A short helix with exposed leucines and alanines, bordered by acidic side chains, poses a mixed chemical problem: a binder must cover a small nonpolar patch while accommodating the charges beside it. Here that site belongs to the homeodomain-only protein of Scleractinia, and its partner is a helical minibinder of 73 residues. All structures and binding outcomes here are computed; none is measured.

The target sequence is: MADIMKRIGEDKEKSTALEDAFKSCRYPDSLSMTLLAADIGITEEEIENWFAARLTKWRKEEGFVPIAERAAILAQSMNKSTK

The starting binder is: SSPAEQAQIANLLRIIKKAIRIMRRPTPPHQLRTIRKLAAVIQRKGRKYAHSAAVRRAMRKFNVALRPWRARN

The predicted pose of the binder on its target:
Amino acid sequence: MADIMKRIGEDKEKSTALEDAFKSCRYPDSLSMTLLAADIGITEEEIENWFAARLTKWRKEEGFVPIAERAAILAQSMNKSTK
Amino acid sequence: SSPAEQAQIANLLRIIKKAIRIMRRPTPPHQLRTIRKLAAVIQRKGRKYAHSAAVRRAMRKFNVALRPWRARN
């Protein structure tokens, strides 16, 4: 698990593509995972393991703030920023 | 068609376009199973949404790319 994030982190192109995919969707469906695996040239198992490890990291970074509360906080920030 | 169905079709069209690009590249042996699986799922969804002219057109392009890919792999 940790080895795959470290190994992929050494490949900037794969790491960037996976981070972009994670930003777009933290919980990709099976077809999206298959497509991504084929696109960047790693196995479906590596994709699954990477997303599992990345999601664990994301949860630690967020401190498990509920999604609804986080969306509300973001909306408030966006409103203030537009002035 | 429903907004949910339209979203599913739009997603399928996006996936087909990228799959065609993937099949035009050399395929490492460890990717053969993954790409065969991708093609099988695309074929099934193409049949499900065959009532869409856009899906029918995209599936024709997909099959044009798939045939030579299978011949090489």

From the binder's first helix, Ile15, Lys18 and Ile22 lie along target Leu31, Leu35, Ala38 and Asp39, while Lys18 and the loop residue Arg25 form salt bridges with that aspartate. From the second helix, Leu38 rests on target Thr34 and Leu35, and Lys37 pairs with target Glu44. Each variant is built on and compared with the working design, the best so far, which is initially this starting binder.

The first variant changes binder arginine 14 to tryptophan, isoleucine 22 to histidine, glutamine 31 to tyrosine and leucine 38 to tryptophan, and the bottom line is much poorer predicted binding. No reliable pose emerges. Binder Ile22 and Leu38 ordinarily fit against the target helix, and rings may fit less well, but no single swap can be blamed.

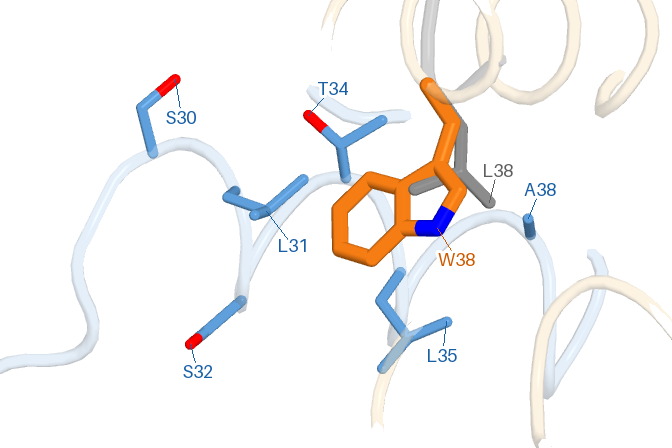
Leucine 38 to tryptophan, overlaid on the earlier pose near target Leu31, Thr34 and Leu35, with the old side chain gray, the new one orange and target residues blue. Here and below, any dashes link polar atoms that lie close in one sampled model; only those that persist from model to model count as bonds in the text.

In terms of predicted binding, changing arginine 14 to lysine, arginine 25 to glutamine, glutamine 31 to phenylalanine and leucine 38 to valine is a long step backward. The binder cannot be placed with confidence. Losing the charge that Arg25 offers target Asp39 could contribute, as could shortening the side chain that reaches target Thr34 and Leu35.

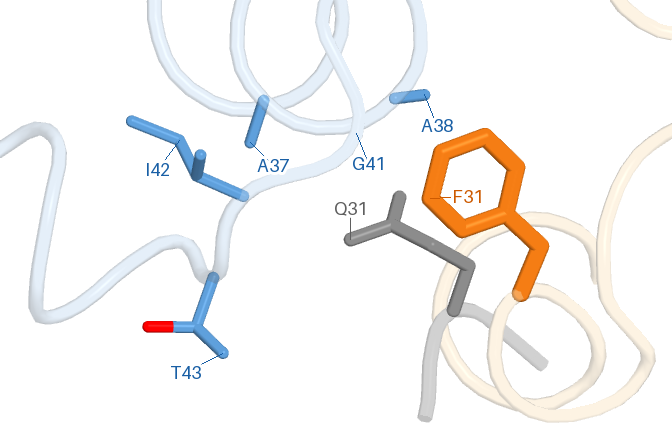
Glutamine 31 to phenylalanine, overlaid on the earlier pose near target Gly41 and Ile42.

If the only swap is lysine 18 to arginine, modelled binding stays about where it is. Arginine keeps both the packing against target Leu35 and the salt bridge with Asp39, suggesting that either long cation serves. The working design retains lysine.

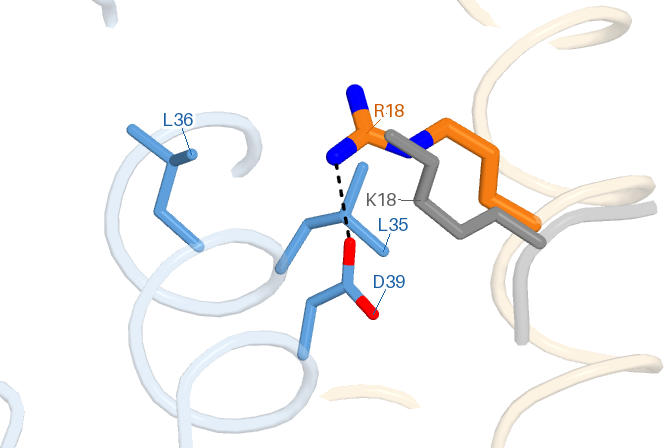
Lysine 18 to arginine beside target Leu35, Leu36 and Asp39.

With arginine 14 to lysine, glutamine 31 to phenylalanine, isoleucine 35 to glutamate and valine 41 to glutamate, predicted affinity is diminished. The bound arrangement is uncertain. In the working design, Val41 lies against target Leu31 and Ile35 grazes target Ala38, so the glutamates may put negative charge against nonpolar parts of an already acidic site.

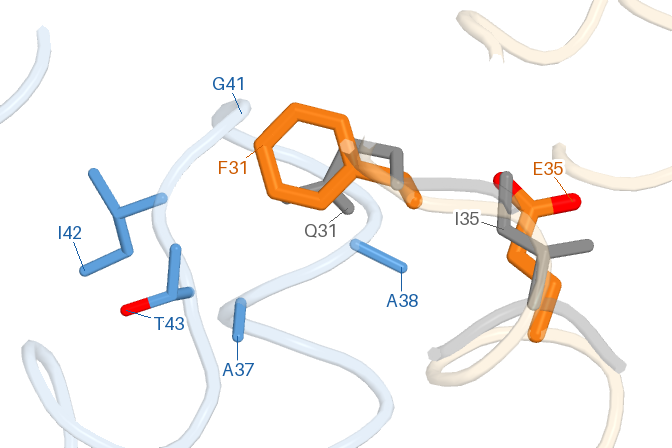
Glutamine 31 to phenylalanine and isoleucine 35 to glutamate near target Ala38, Gly41 and Ile42.

Following the single swap of leucine 38 to asparagine, the target is expected to be bound far worse than by the working design. No dependable pose remains. Asparagine is branched like leucine but polar, which suggests that target Thr34 and Leu35 need a hydrocarbon surface opposite them.

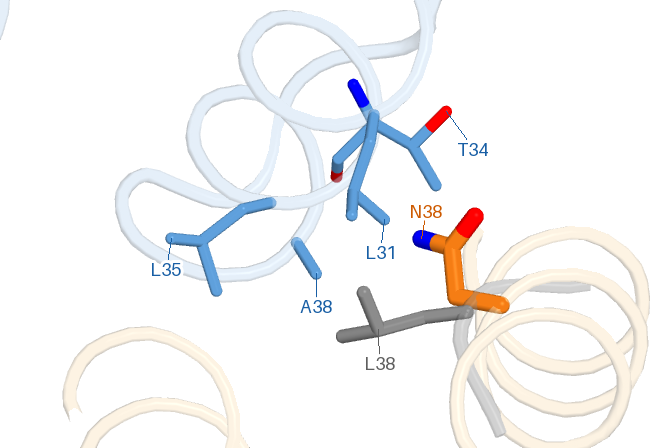
Leucine 38 to asparagine, superimposed on the earlier pose near target Thr34 and Leu35.

For leucine 38 to phenylalanine, the result is much poorer computed binding. The side chain facing target Thr34 and Leu35 is still hydrophobic, yet the binder finds no convincing position. Shape probably matters too, since a broad, rigid ring cannot reproduce leucine's compact branch.

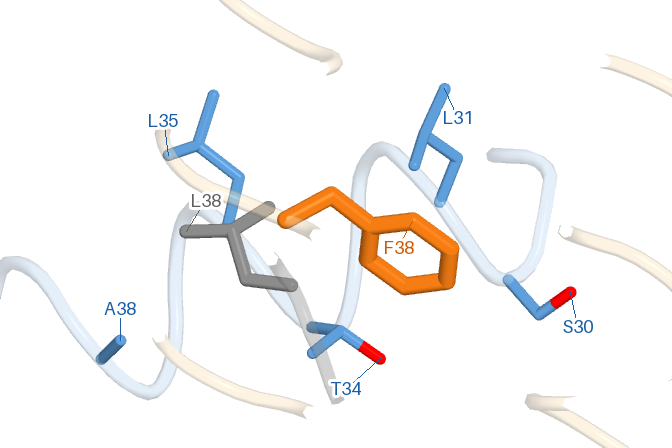
Leucine 38 to phenylalanine with target Leu31, Thr34, Leu35 and Ala38.

As far as predicted binding goes, glutamine 8 to glutamate is neither a gain nor a loss. Neither residue makes a persistent target contact from this early part of the first helix, so the added charge is presumably too remote to matter. The swap is not kept.

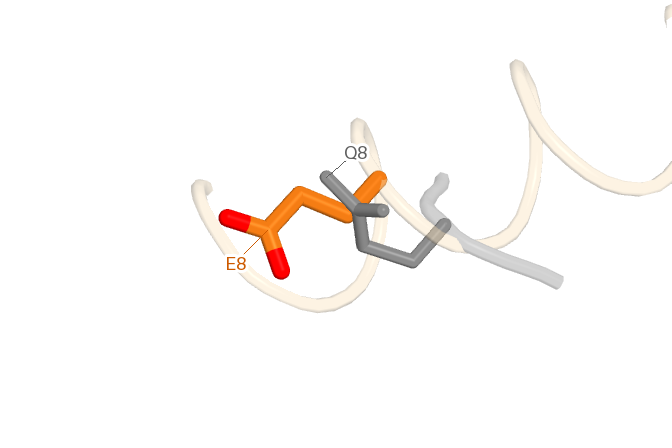
Glutamine 8 to glutamate, with no target residue near enough to draw.

When a variant combines arginine 14 to tyrosine, lysine 18 to histidine, arginine 25 to histidine and glutamine 31 to tyrosine, modelled binding falls sharply. Its pose is unresolved. Histidine is mostly uncharged at neutral pH, so loss of the salt bridges to target Asp39 is a plausible cause, although the tyrosines may share responsibility.

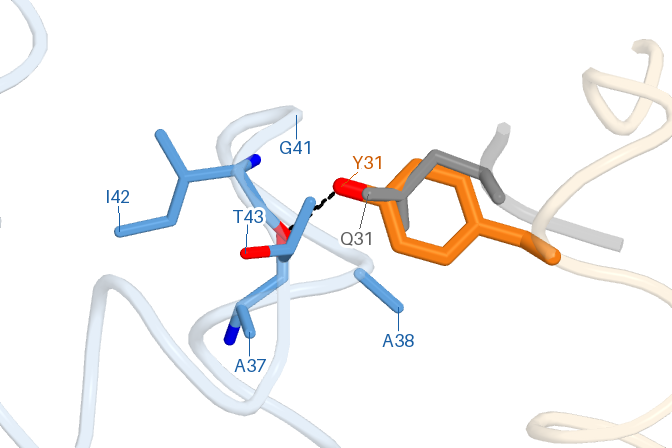
Glutamine 31 to tyrosine near target Ala38, Gly41 and Ile42.

With leucine 38 to tyrosine alone, predicted affinity is greatly diminished. Again no trustworthy complex forms. Tyrosine brings both a ring and a polar hydroxyl to the position facing target Thr34 and Leu35, supporting the inference that this spot calls for an aliphatic group of leucine's dimensions.

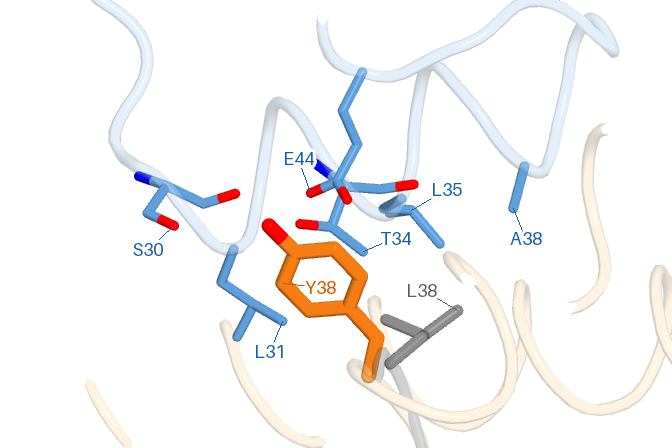
Leucine 38 to tyrosine, overlaid on the earlier pose near target Thr34, Leu35 and Ala38.

After the swap of lysine 45 to tyrosine, the target is expected to be bound less well. Binder Lys45, on the second helix, lies against target Leu31, whereas the variant has no secure pose. A flexible chain may suit this edge better than a ring, or its positive charge may help near an acidic target surface.

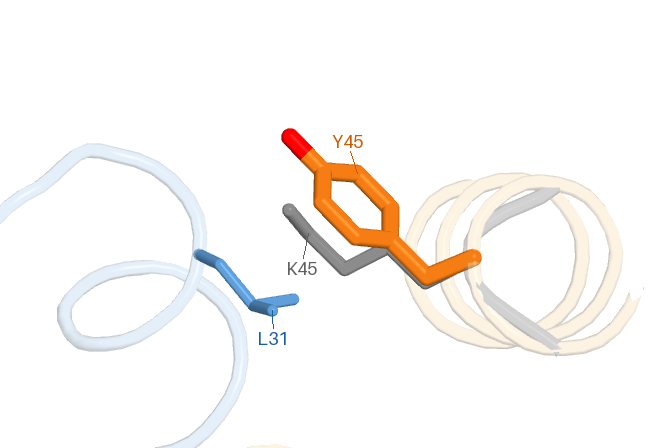
Lysine 45 to tyrosine, superimposed on the earlier pose beside target Leu31.

For glutamine 43 to glutamate, glycine 46 to alanine, lysine 48 to arginine and alanine 53 to proline together, the net effect is much poorer predicted binding. The pose becomes uncertain, though none of the original residues steadily touches the target, so contacts do not explain this result. Proline might disturb the binder's third helix.

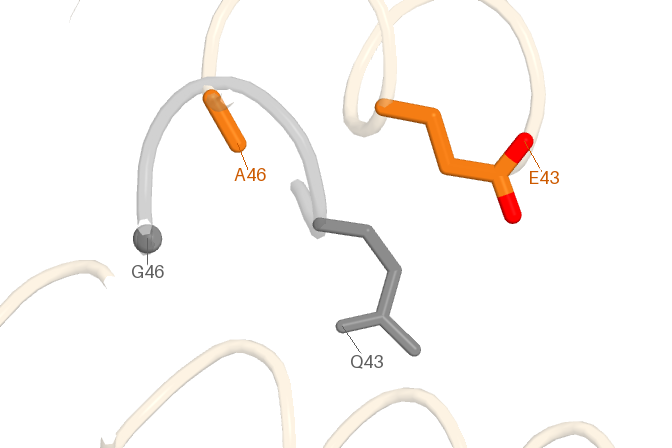
Glutamine 43 to glutamate and glycine 46 to alanine, with no target residue close enough to show.

In terms of modelled binding, binder threonine 34 to isoleucine is a large improvement over the working design. From the second helix, threonine touches target Ala37 and Ala38; isoleucine keeps these contacts and also reaches target Glu44. Trading a hydroxyl for more hydrocarbon probably covers the alanines better. Elsewhere, binder Ile35 settles against target Ala38, and binder Arg14 gains a hydrogen bond to target Ser32. This variant becomes the working design.

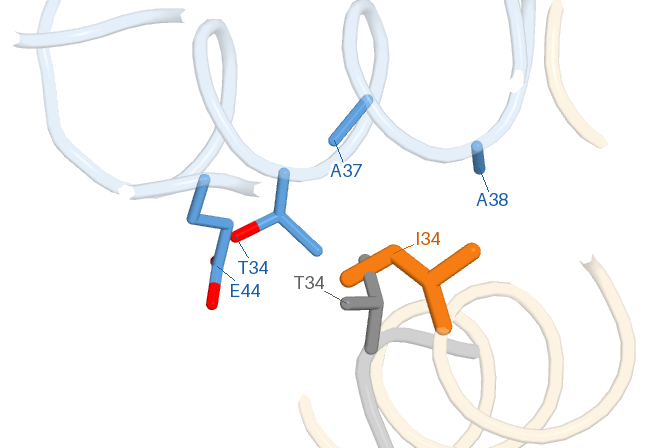
Binder threonine 34 to isoleucine with target Thr34, Ala37, Ala38 and Glu44.

If this design takes isoleucine 22 to phenylalanine, histidine 30 to arginine, isoleucine 35 to tryptophan and leucine 38 to tyrosine, predicted binding drops steeply. No clear docking arrangement survives. Aromatics replace aliphatic residues around target Leu35 and Ala38 and may crowd them; the tyrosine, already damaging alone in the starting binder, could be sufficient.

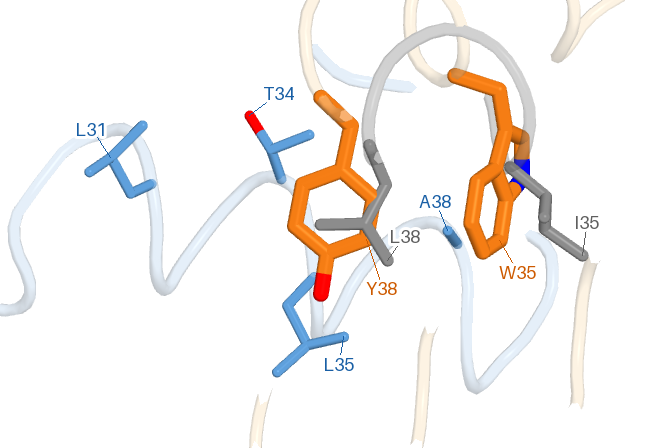
Leucine 38 to tyrosine and isoleucine 35 to tryptophan near target Thr34, Leu35 and Ala38.

With lysine 18 to arginine, now alongside binder Ile34, computed affinity is essentially retained. In this background lysine only packs against target Leu35, and arginine adds a salt bridge to target Asp39. Binder Ile34 also gains contact with target Thr34, but binder Arg14 loses its hydrogen bond to target Ser32. These changes may offset one another, and the working design is unchanged.

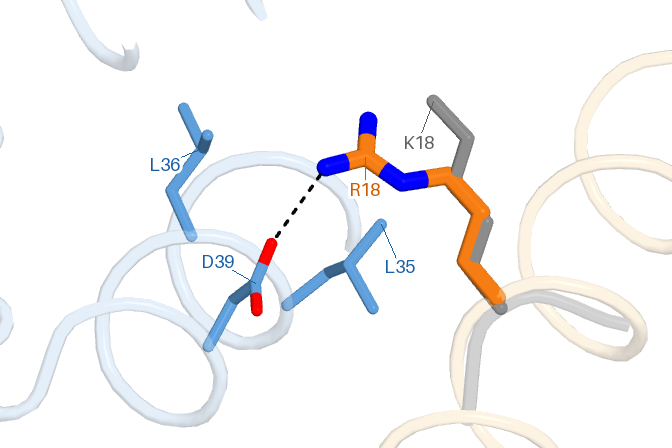
Lysine 18 to arginine with target Leu35, Leu36 and Asp39.

Following leucine 12 to lysine, lysine 18 to leucine, arginine 25 to glycine and histidine 30 to aspartate, the target is expected to be bound far more weakly. The binder shifts: Leu18 merely brushes target Thr34 where lysine lay on Leu35, Gly25 lacks arginine's salt bridge and backbone hydrogen bond with target Asp39, and Asp30 gives up histidine's contact with target Gly41. Hydrogen bonds to target Asp29 and Ser32 also disappear, as does binder Ile22's contact with target Ala38. The replaced residues may collectively hold the helices in register.

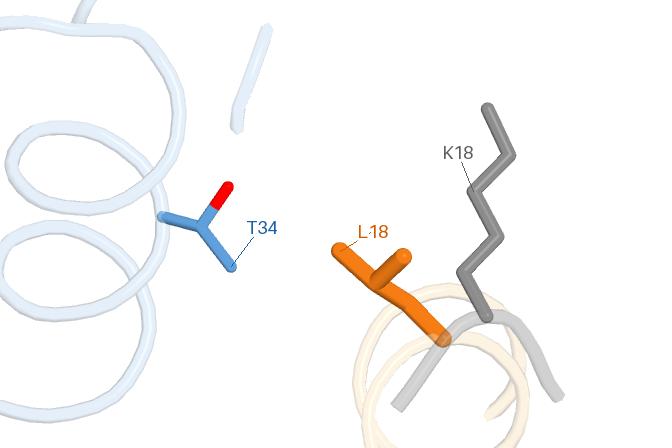
Lysine 18 to leucine near target Thr34, with the old binder overlaid on the new pose.

For asparagine 11 to histidine, lysine 18 to arginine, valine 41 to methionine and proline 68 to glutamate, the upshot is improved predicted binding. On the first helix, His11 keeps asparagine's hydrogen bond to target Asp29 and adds target Ser32, while Arg18 pairs with target Asp39. On the second, Met41 extends valine's contact with target Leu31 to Ser30 and Thr34. Glu68, on the third, makes no lasting contact.

Binder Ile22 also gains packing against target Leu35, and binder Ile34 and Lys37 against target Thr34, although binder Arg14 and Ile35 lose their respective contacts with target Ser32 and Ala38. Since Arg18 alone changes little, histidine and methionine are plausible contributors, but neither is tested separately. All four swaps pass into the working design.

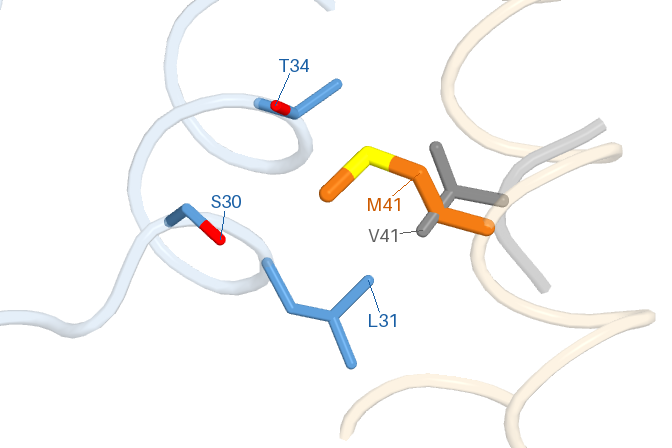
Valine 41 to methionine with target Ser30, Leu31 and Thr34.

In predicted binding, changing alanine 19 to isoleucine, isoleucine 34 to histidine, leucine 38 to arginine and methionine 41 to tyrosine is a major step backward. The complex is no longer modelled reliably. The original residues at 34, 38 and 41 cover a strip from target Ser30 to Glu44, and polar or charged replacements probably disrupt that packing, though their effects cannot be separated.

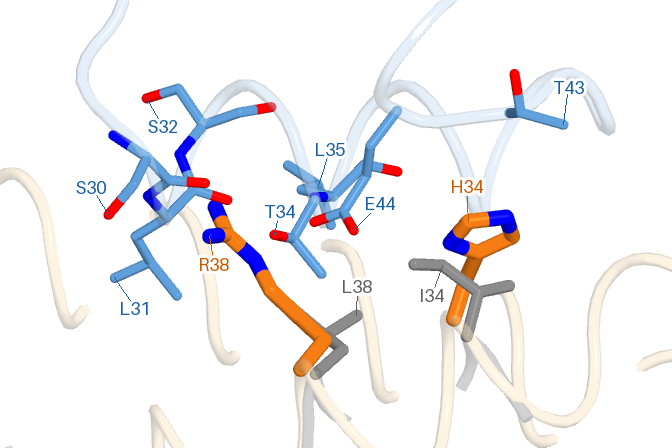
Leucine 38 to arginine and isoleucine 34 to histidine, overlaid on the earlier pose near target Thr34, Leu35 and Glu44.

The best design overall therefore carries asparagine 11 to histidine, lysine 18 to arginine, threonine 34 to isoleucine, valine 41 to methionine and proline 68 to glutamate. It is predicted to bind far better than the starting binder, through a confidently modelled interface.

Its sequence is: SSPAEQAQIAHLLRIIKRAIRIMRRPTPPHQLRIIRKLAAMIQRKGRKYAHSAAVRRAMRKFNVALREWRARN

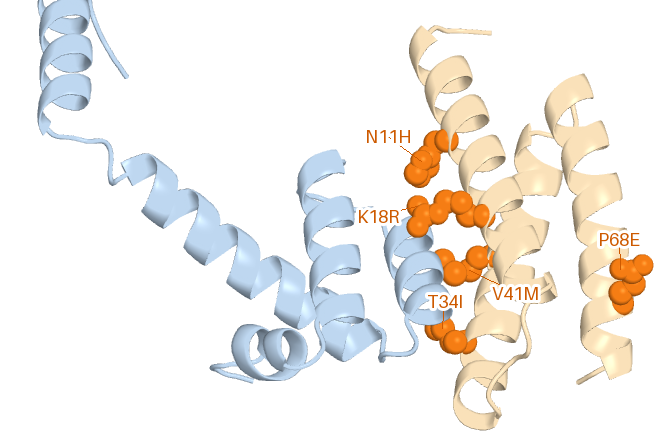
The whole final complex, with the target pale blue, the binder pale orange and side chains that differ from the start as orange spheres.

The predictions favor a binder that meets this target helix with nonaromatic, hydrophobic side chains. The clearest evidence is for isoleucine at binder position 34, over target Ala37 and Ala38, and leucine at 38, against target Thr34 and Leu35. Binder Ile15, Ile22 and Met41 complete this surface, with Gln31 beside target Gly41. Around it, the models favor partners for the target's acids: lysine or arginine at binder position 18 and arginine at 25 for Asp39, lysine at 37 for Glu44, and a hydrogen-bonding residue such as histidine at 11 for Asp29. These assignments rest mostly on contacts and combined swaps.

The predictions disfavor aromatic or polar replacements for binder Leu38, and tyrosine at 45. More tentatively, they argue against putting acids or bulky rings on the binder's packing face, or removing the cations that face target Asp39.